# A nanobody at the surface of a DUF7662 domain

The target is a DUF7662 domain-containing protein from Phenylobacterium sp.

Target sequence: MGKYDPLRAYLRRKRGEPVELSFDDLERILHALLPKGAQHHDWWSNDVADDAKTVQHHAWLDAGYEATLLPGERVSFRRRSPPA

Starting nanobody, numbered sequentially along the chain: EVQLVESGGGLVQPGGSLRLSCAASDYGSIFHAMGWYRQAPGKGREFVAAIFWSGSIYYADSVKGRFTISRDNSKNTVYLQMNSLRAEDTAVYYCAATLLSDLDVDYWGQGTQVTVSS

A model of the two together, with the target as the first chain:
Amino acid sequence: MGKYDPLRAYLRRKRGEPVELSFDDLERILHALLPKGAQHHDWWSNDVADDAKTVQHHAWLDAGYEATLLPGERVSFRRRSPPA
Amino acid sequence: EVQLVESGGGLVQPGGSLRLSCAASDYGSIFHAMGWYRQAPGKGREFVAAIFWSGSIYYADSVKGRFTISRDNSKNTVYLQMNSLRAEDTAVYYCAATLLSDLDVDYWGQGTQVTVSS
């Protein structure tokens, strides 16, 4: 059971709908603290190669989402849709 | 227990406007998100618009520039201003909300019919 599996499960339940979560919201979903690295945009990057993905990248990418770190310790999750 | 009550649906000609309202019965709750979804006959339910506790607003691509979501000062009532309506906007529109205290539970209204027909 991975640390970020609760986030993946949460996002799968949202089924591609836009989701915005504060760090506090995320920590409640995870039942754990985010690491200091989550303060940096690179931690939330979506353009990682499959062999370079870490456990947190799988949480939202495998749920079909892209993440964007926002000001004020918030994260926007939007569906990773192919072009029309 | 939170109950959501939609209003403002009806019959309108193409190019017309309607304003939907959704009022929550529980004035003590703080909503993480409130928004609108719709379901046309023979189709799945689709996201329309949402406003989050932070004030951030999101729209489906199909309604951007035509629909505007807003919220009253109490943050217990949300509105959807629908302009430039098209036949493909015909659907039952549902209000939905998520409590700030319980992110796993969604509340849904019973829906209001919007019909766009010449």
């Amino acid at each position: 059971m991975g640390k970020y599996d609760p986030l993946r499960a949460y996002l799968r339940r949202k089924r591609g709908e836009p989701v915005e979560l504060s760090f506090d919201d995320l920590e409640r979903i995870l039942h754990a603290l985010l690491p200091k690295g989550a303060q940096h945009h690179d931690w939330w990057s979506n353009d990682v190669a499959d062999d370079a993905k870490t456990v947190q990248h799988h949480a939202w990418l495998d749920a079909g989402y892209e993440a964007t770190l926002l000001p004020g310790e918030r994260v926007s999750f939007r569906r990773r849709s192919p072009p029309a | 227990e939170v109950q959501l009550v939609e209003s403002g649906g009806g019959l309108v000609q193409p190019g017309g406007s309607l304003r939907l309202s959704c009022a929550a019965s529980d004035y003590g709750s703080i909503f993480h998100a409130m928004g609108w979804y719709r379901q046309a006959p023979g189709k799945g339910r689709e996201f329309v618009a949402a406003i989050f506790w932070s004030g951030s607003i999101y729209y489906a691509d199909s309604v951007k520039g035509r629909f505007t979501i807003s919220r009253d000062n109490s943050k217990n009532t949300v509105y959807l201003q629908m302009n430039s309506l098209r036949a493909e906007d015909t659907a039952v529109y549902y209000c939905a909300a998520t409590l700030l205290s319980d992110l796993d539970v969604d509340y849904w209204g019973q829906g209001t019919q919007v019909t766009v027909s010449s």

Every structure and binding outcome here comes from computation, not measurement.

## The CDR2 and CDR3 loops

What happens when the binder takes Ser54→Arg in CDR2 together with Leu100→Phe and Leu103→Tyr in CDR3? Computed binding goes down sharply, and no reliable complex emerges. In the starting design, Ser54 hydrogen-bonds to the target's Glu20 and rests against its Arg74. The backbone of Leu100 bonds to target Arg28, and Leu103 nestles among helical target residues Tyr10, Asp25 and Ile29. All the replacements are larger, so crowding is plausible, but no single edit can be blamed.

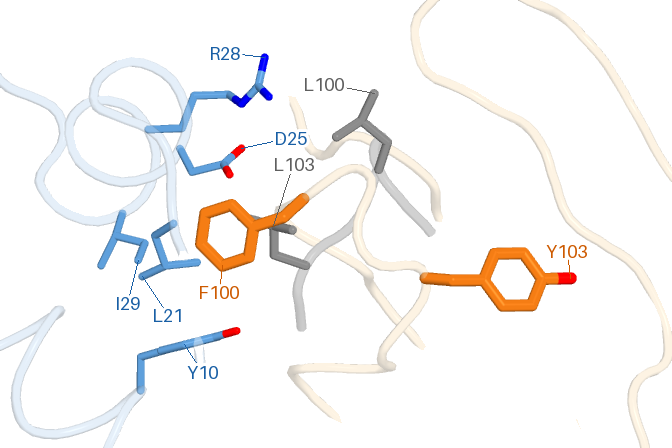
Leu100→Phe and Leu103→Tyr near target Tyr10, Asp25, Arg28 and Ile29, with old side chains gray, new ones orange and target residues blue. The close-ups each come from a single predicted structure, whose polar contacts are dashed; some don't hold up in repeat predictions, and the text doesn't count them.

How does Ser56→Arg in CDR2 fare alone? It is predicted to weaken binding. Ser56 hydrogen-bonds to Glu20 on a target strand. Arginine could in principle pair with that acid, but this variant cannot be placed with confidence, so the starting design remains the parent sequence.

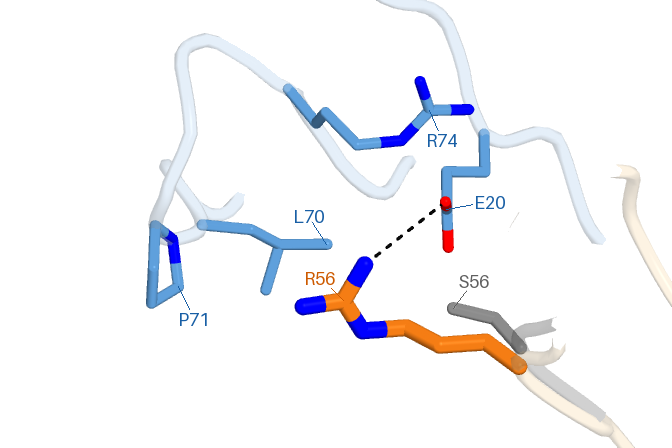
Ser56→Arg near target Glu20, Leu70 and Arg74.

Does Val105→Lys in CDR3 make a difference? The edit is predicted to be harmless, though no improvement, and is not kept. Neither side chain holds a steady contact with the target. Elsewhere, the binder's Leu103 gains a backbone hydrogen bond to target Tyr10, while its Tyr58 stops packing against target Glu20.

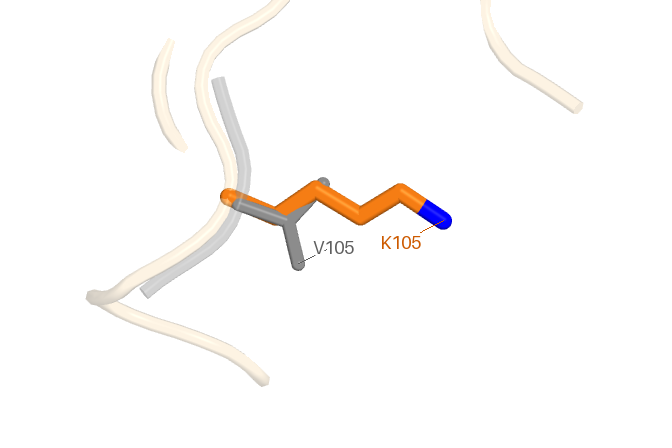
Val105→Lys, with no target residue close enough to draw.

What about Trp53→Asn in CDR2? Computed binding goes up, and this variant becomes the parent sequence. Neither residue touches the target steadily in this round, so contacts do not explain the gain. A smaller, polar side chain may simply suit the loop better.

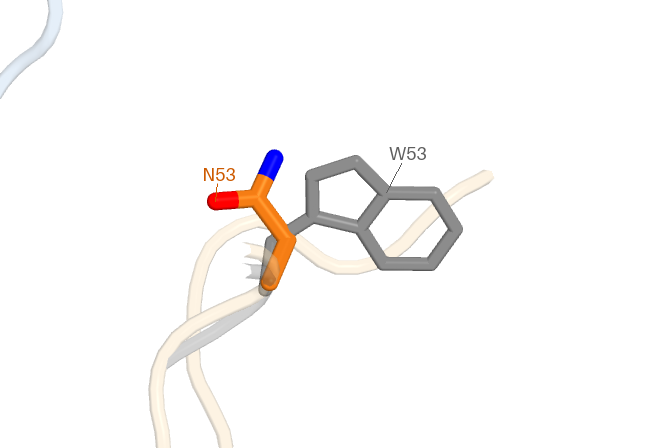
Trp53→Asn, with no target residue within drawing range.

How does CDR3 respond to Leu100→Arg? The edit is predicted to be harmful. The backbone hydrogen bond to target Arg28 gives way to a close approach of positive charges, which probably repel. The binder's Ser101 gains hydrogen bonds to target Tyr10 and Asp25, but its Leu103 loses its packing against Asp25 and Ile29. New polar contacts apparently do not make up for that.

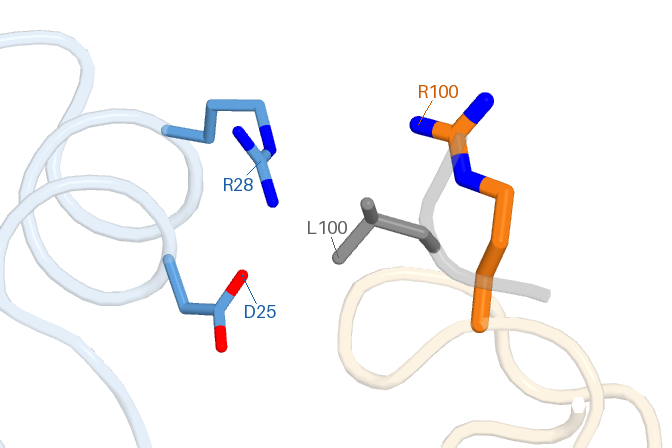
Leu100→Arg beside target Asp25 and Arg28.

Suppose one round combines Phe52→Tyr, Ser54→Thr and Leu100→Val: what follows? Computed binding falls steeply, leaving no trustworthy pose. In the parent sequence, Phe52 of CDR2 lies against target Val19 and Glu20, Ser54 bonds to Glu20, and Leu100 reaches target Arg28 through its backbone. An added hydroxyl or a branch near the backbone could disturb a close fit, though the effects cannot be separated here.

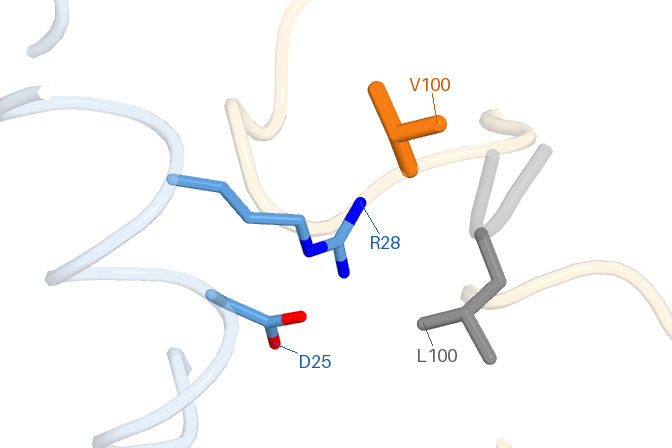
Leu100→Val, laid onto the earlier design's pose near target Asp25 and Arg28.

## CDR3 and CDR1 beside the target's helices

What does Asp106→Phe do in CDR3? Binding is predicted to weaken. Asp106 forms a salt bridge with Lys14 on a target helix, whereas phenylalanine only grazes Lys14 and target Glu17. The ring seems to surrender a charge pair without finding a surface to pack on.

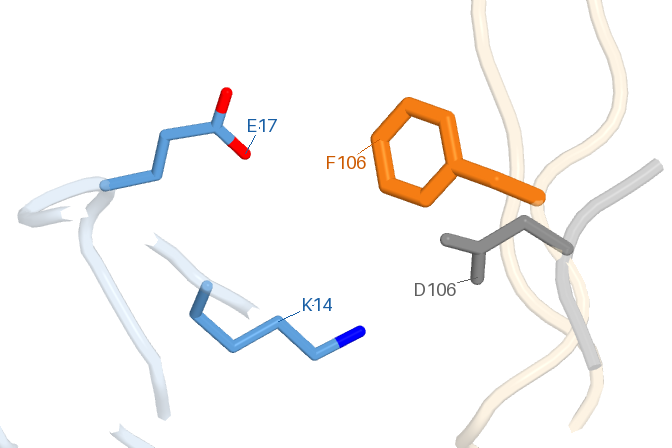
Asp106→Phe near target Lys14 and Glu17.

And His32→Asn in CDR1? Computed binding stays about level, and the parent sequence keeps its histidine. His32 hydrogen-bonds to the backbone of target Glu20 and leans on target Leu21, while asparagine merely brushes Glu20 and Asp25. A contact that looks useful can evidently be lost at little predicted cost.

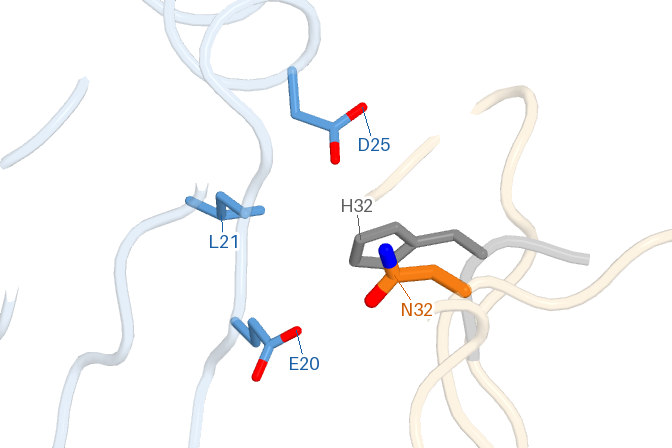
His32→Asn near target Glu20, Leu21 and Asp25.

What comes of Leu103→Met in CDR3? The edit is predicted to be very harmful, and the binder has no dependable placement. Leucine sits among target Tyr10, Asp25 and Ile29. Methionine is also hydrophobic, but it is unbranched and more flexible, which suggests that this site selects for shape as well.

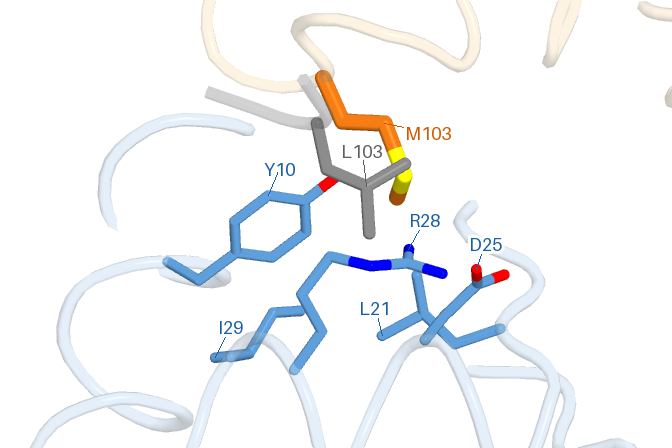
Leu103→Met among target Tyr10, Leu21, Asp25, Arg28 and Ile29.

Next door, what is the effect of Asp104→Tyr? Computed binding goes up substantially, and the edit joins Asn53 in the parent sequence. Aspartate makes a salt bridge with target Arg13. Tyrosine instead packs against both Tyr10 and Arg13 on that helix, and its backbone hydrogen-bonds to Arg13. An aromatic ring can lie along an arginine side chain, and this broader contact probably outweighs the lost charge pair.

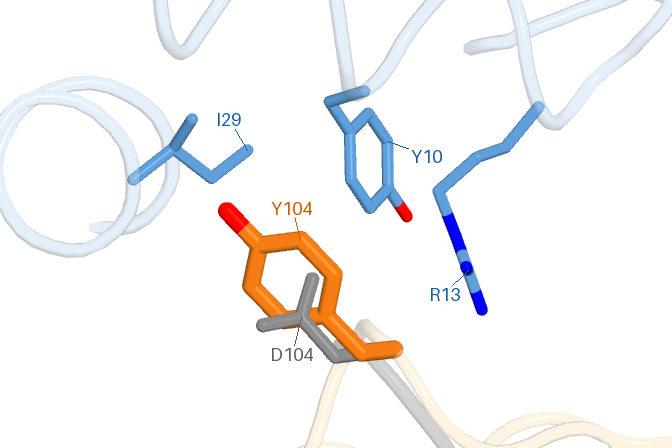
Asp104→Tyr near target Tyr10, Arg13 and Ile29.

How do Tyr59→Leu in CDR2 and Leu103→Ile and Asp106→Ala in CDR3 fare together? They are predicted to weaken binding. Binder position 59 only skims target Arg78 with either side chain. Ile103 keeps most of leucine's contacts but misses target Arg28, which leucine now reaches, and Ala106 gives up the salt bridge to target Lys14. The binder's Tyr104 also loses its backbone bond to target Arg13, although its Tyr58 gains packing on target Glu20. The CDR3 losses are likely contributors, but no edit is isolated.

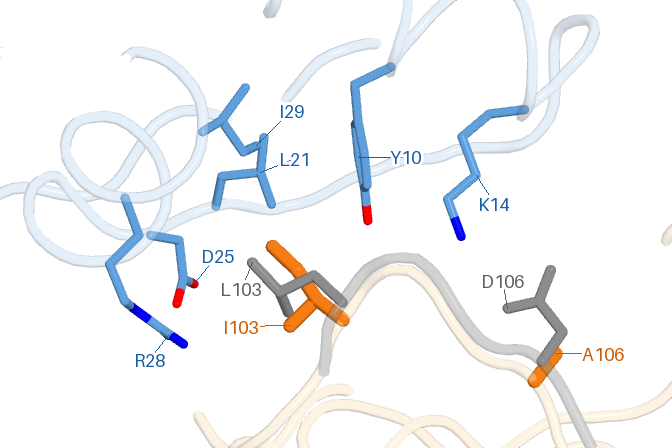
Leu103→Ile and Asp106→Ala near target Tyr10, Lys14, Arg28 and Ile29.

## Contacts on the strands and helices

What does Ser56→Arg do now that the parent sequence carries Asn53 and Tyr104? Computed binding drops a long way. Serine's hydrogen bond to target Glu20 disappears, and arginine makes only glancing contact with Glu20 and Leu70. The binder shifts, and its Tyr104 loses the backbone bond to target Arg13. In this setting the long side chain seems to disturb the fit without securing a salt bridge.

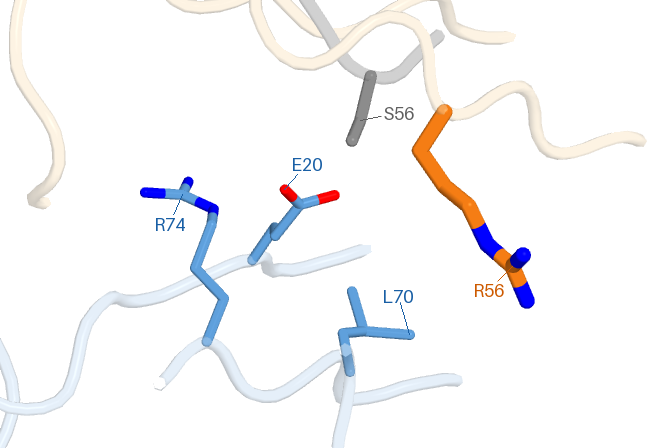
Ser56→Arg near target Glu20, Leu70 and Arg74.

Where does Tyr58→Asp in CDR2 lead? It is predicted to weaken binding severely, with no credible complex. Tyrosine packs against target Pro18 and Arg78 and hydrogen-bonds to target Glu20 and Ser76. Aspartate is probably too short to span these partners, and it may bring negative charge near Glu20.

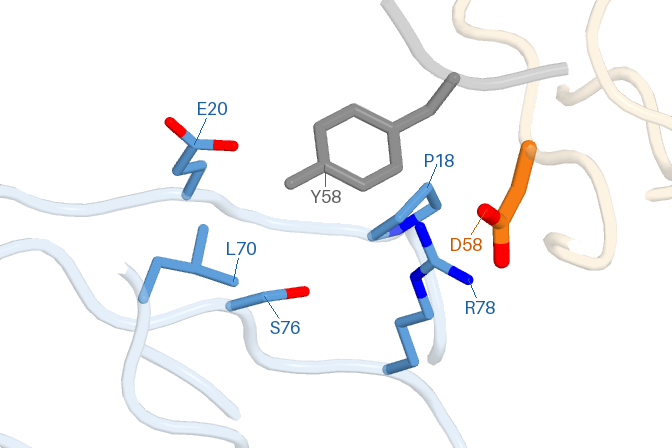
Tyr58→Asp near target Pro18, Glu20, Ser76 and Arg78.

What if CDR3 takes Leu103→Val? Computed binding goes down. Valine keeps the backbone bond to target Tyr10 and packs against Tyr10, Leu21 and Ile29, but it no longer reaches Asp25 or Arg28. The binder's Leu100 also loses its backbone bond to Arg28. The shorter side chain appears to fill this site less completely.

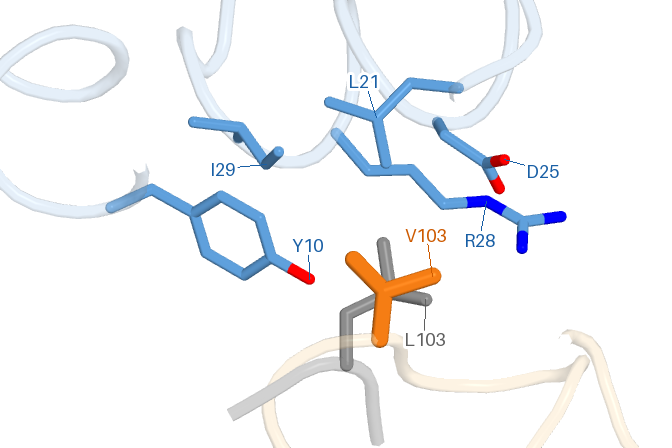
Leu103→Val among target Tyr10, Leu21, Asp25, Arg28 and Ile29.

What happens with Ser56→Lys, Tyr104→Trp and Asp106→Tyr in one round? The combination is predicted to be strongly harmful, and the pose becomes uncertain. It replaces the binder residues that bond to target Glu20, cover Tyr10 and Arg13, and pair with Lys14. Losing the acid at 106 fits the earlier declines, but the size of this drop cannot be assigned to one edit.

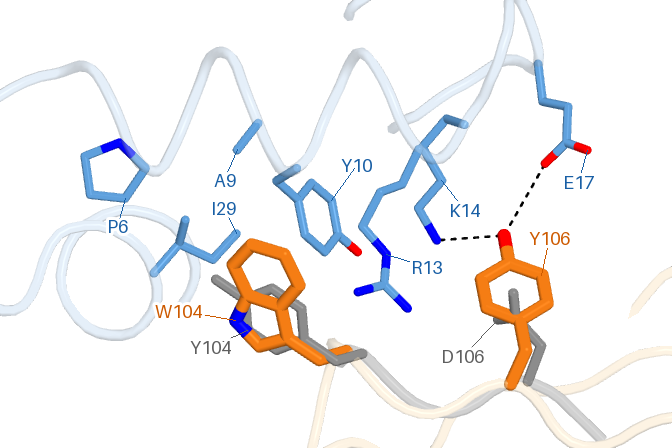
Tyr104→Trp and Asp106→Tyr near target Tyr10, Arg13, Lys14 and Glu17.

How about Phe52→Tyr, Ser56→Ala and Tyr104→Val? Computed binding again goes far down, without a convincing pose. Tyr52 adds a hydroxyl to the ring that lies on target Val19 and Glu20, Ala56 lacks the hydroxyl that bonds to Glu20, and Val104 has no ring to offer target Tyr10 and Arg13. Phe52→Tyr has now appeared in two large declines, but always in company.

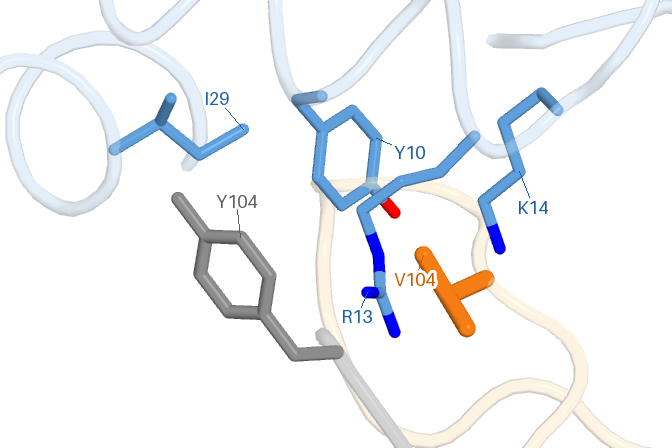
Tyr104→Val, laid onto the earlier design's pose near target Tyr10 and Arg13.

What does Tyr104→Gly do by itself? It is predicted to weaken binding. The packing against target Tyr10 and Arg13 and the backbone bond to Arg13 give way to a faint touch on Tyr10. This supports the inference that tyrosine contributes something of its own, beyond removing the original aspartate.

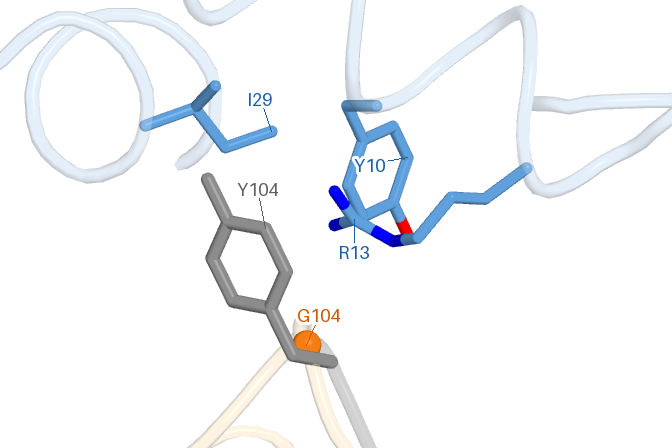
Tyr104→Gly near target Tyr10, Arg13 and Ile29.

What is the result of Ser54→Asn, Ser56→Gln and Tyr104→Phe? A large fall in computed binding follows, and the binder cannot be positioned reliably. Both serines that hydrogen-bond to target Glu20 become larger amides, while the ring beside target Tyr10 and Arg13 loses only its hydroxyl. Crowding around Glu20 is plausible, but this round cannot tell us whether phenylalanine alone would serve.

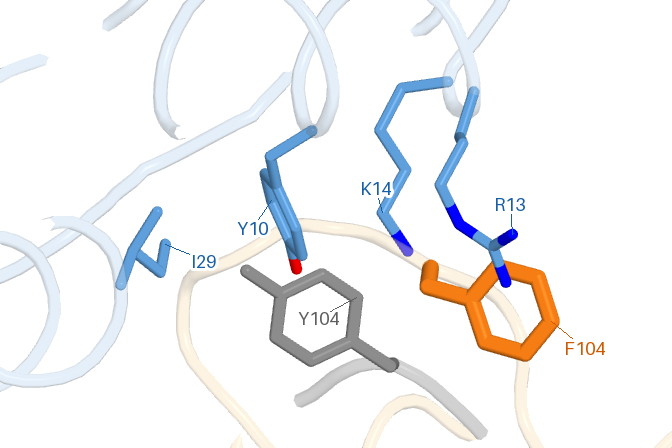
Tyr104→Phe, laid onto the earlier design's pose near target Tyr10 and Arg13.

How does Ser56→Arg fare alongside Ile57→Thr and Val105→Lys? Together they are predicted to strengthen binding, and all three enter the parent sequence. In place of serine's hydrogen bond, Arg56 forms a salt bridge with target Glu20 and packs against Glu20 and Leu70. Binder positions 57 and 105 have no steady target contact before or after. Arginine alone lowers computed binding in both earlier rounds, so its companions may help it settle, perhaps through Thr57 altering CDR2. That edit is never tried alone, and the credit belongs to the combination.

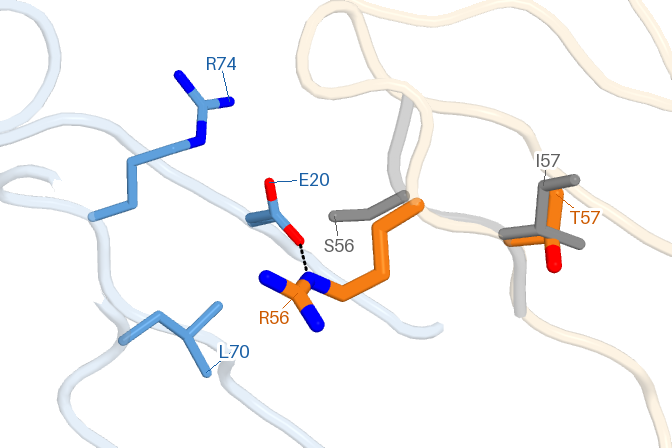
Ser56→Arg and Ile57→Thr near target Glu20, Leu70 and Arg74.

## The whole interface

The best design carries Trp53→Asn, Ser56→Arg, Ile57→Thr, Asp104→Tyr and Val105→Lys. Its computed binding is far above that of the start, and its interface is modelled with confidence.

Final nanobody: EVQLVESGGGLVQPGGSLRLSCAASDYGSIFHAMGWYRQAPGKGREFVAAIFNSGRTYYADSVKGRFTISRDNSKNTVYLQMNSLRAEDTAVYYCAATLLSDLYKDYWGQGTQVTVSS

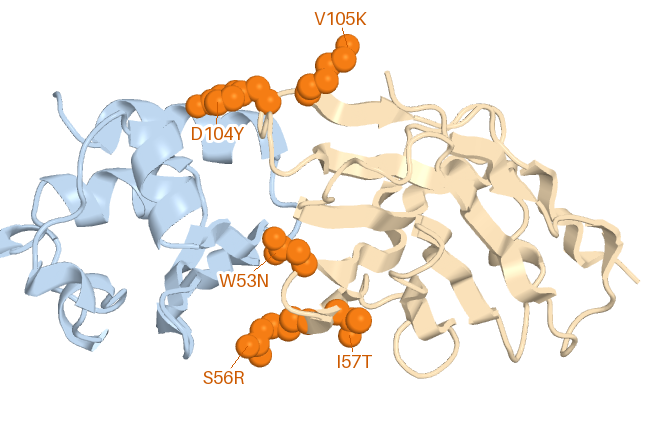
The final complex, with the target pale blue, the binder pale orange and side chains that differ from the start as orange spheres.

On the target's strands, the predictions favor aromatic packing and hydrogen-bond donors around Glu20. Binder Tyr58 supplies both, supported by Phe52 and the small Ser54, though those two are never varied alone. Binder Asn53 hydrogen-bonds to target Arg74 in the final model. At position 56, serine is the safer choice, with arginine favored only alongside Thr57 and Lys105. Framework residues Tyr37 and Phe47, never edited, cover the target loop at Glu17 and Pro18, while His32 in CDR1 appears replaceable by asparagine.

On the helices, the predictions favor leucine at binder position 103 among target Tyr10, Asp25, Arg28 and Ile29, tyrosine at 104 against Tyr10 and Arg13, and aspartate at 106 to pair with Lys14. They disfavor a positive charge at 100 beside target Arg28, even modest changes of shape at 103, removal of the acid at 106, and replacement of the tyrosine at 58 or 104 with a small residue.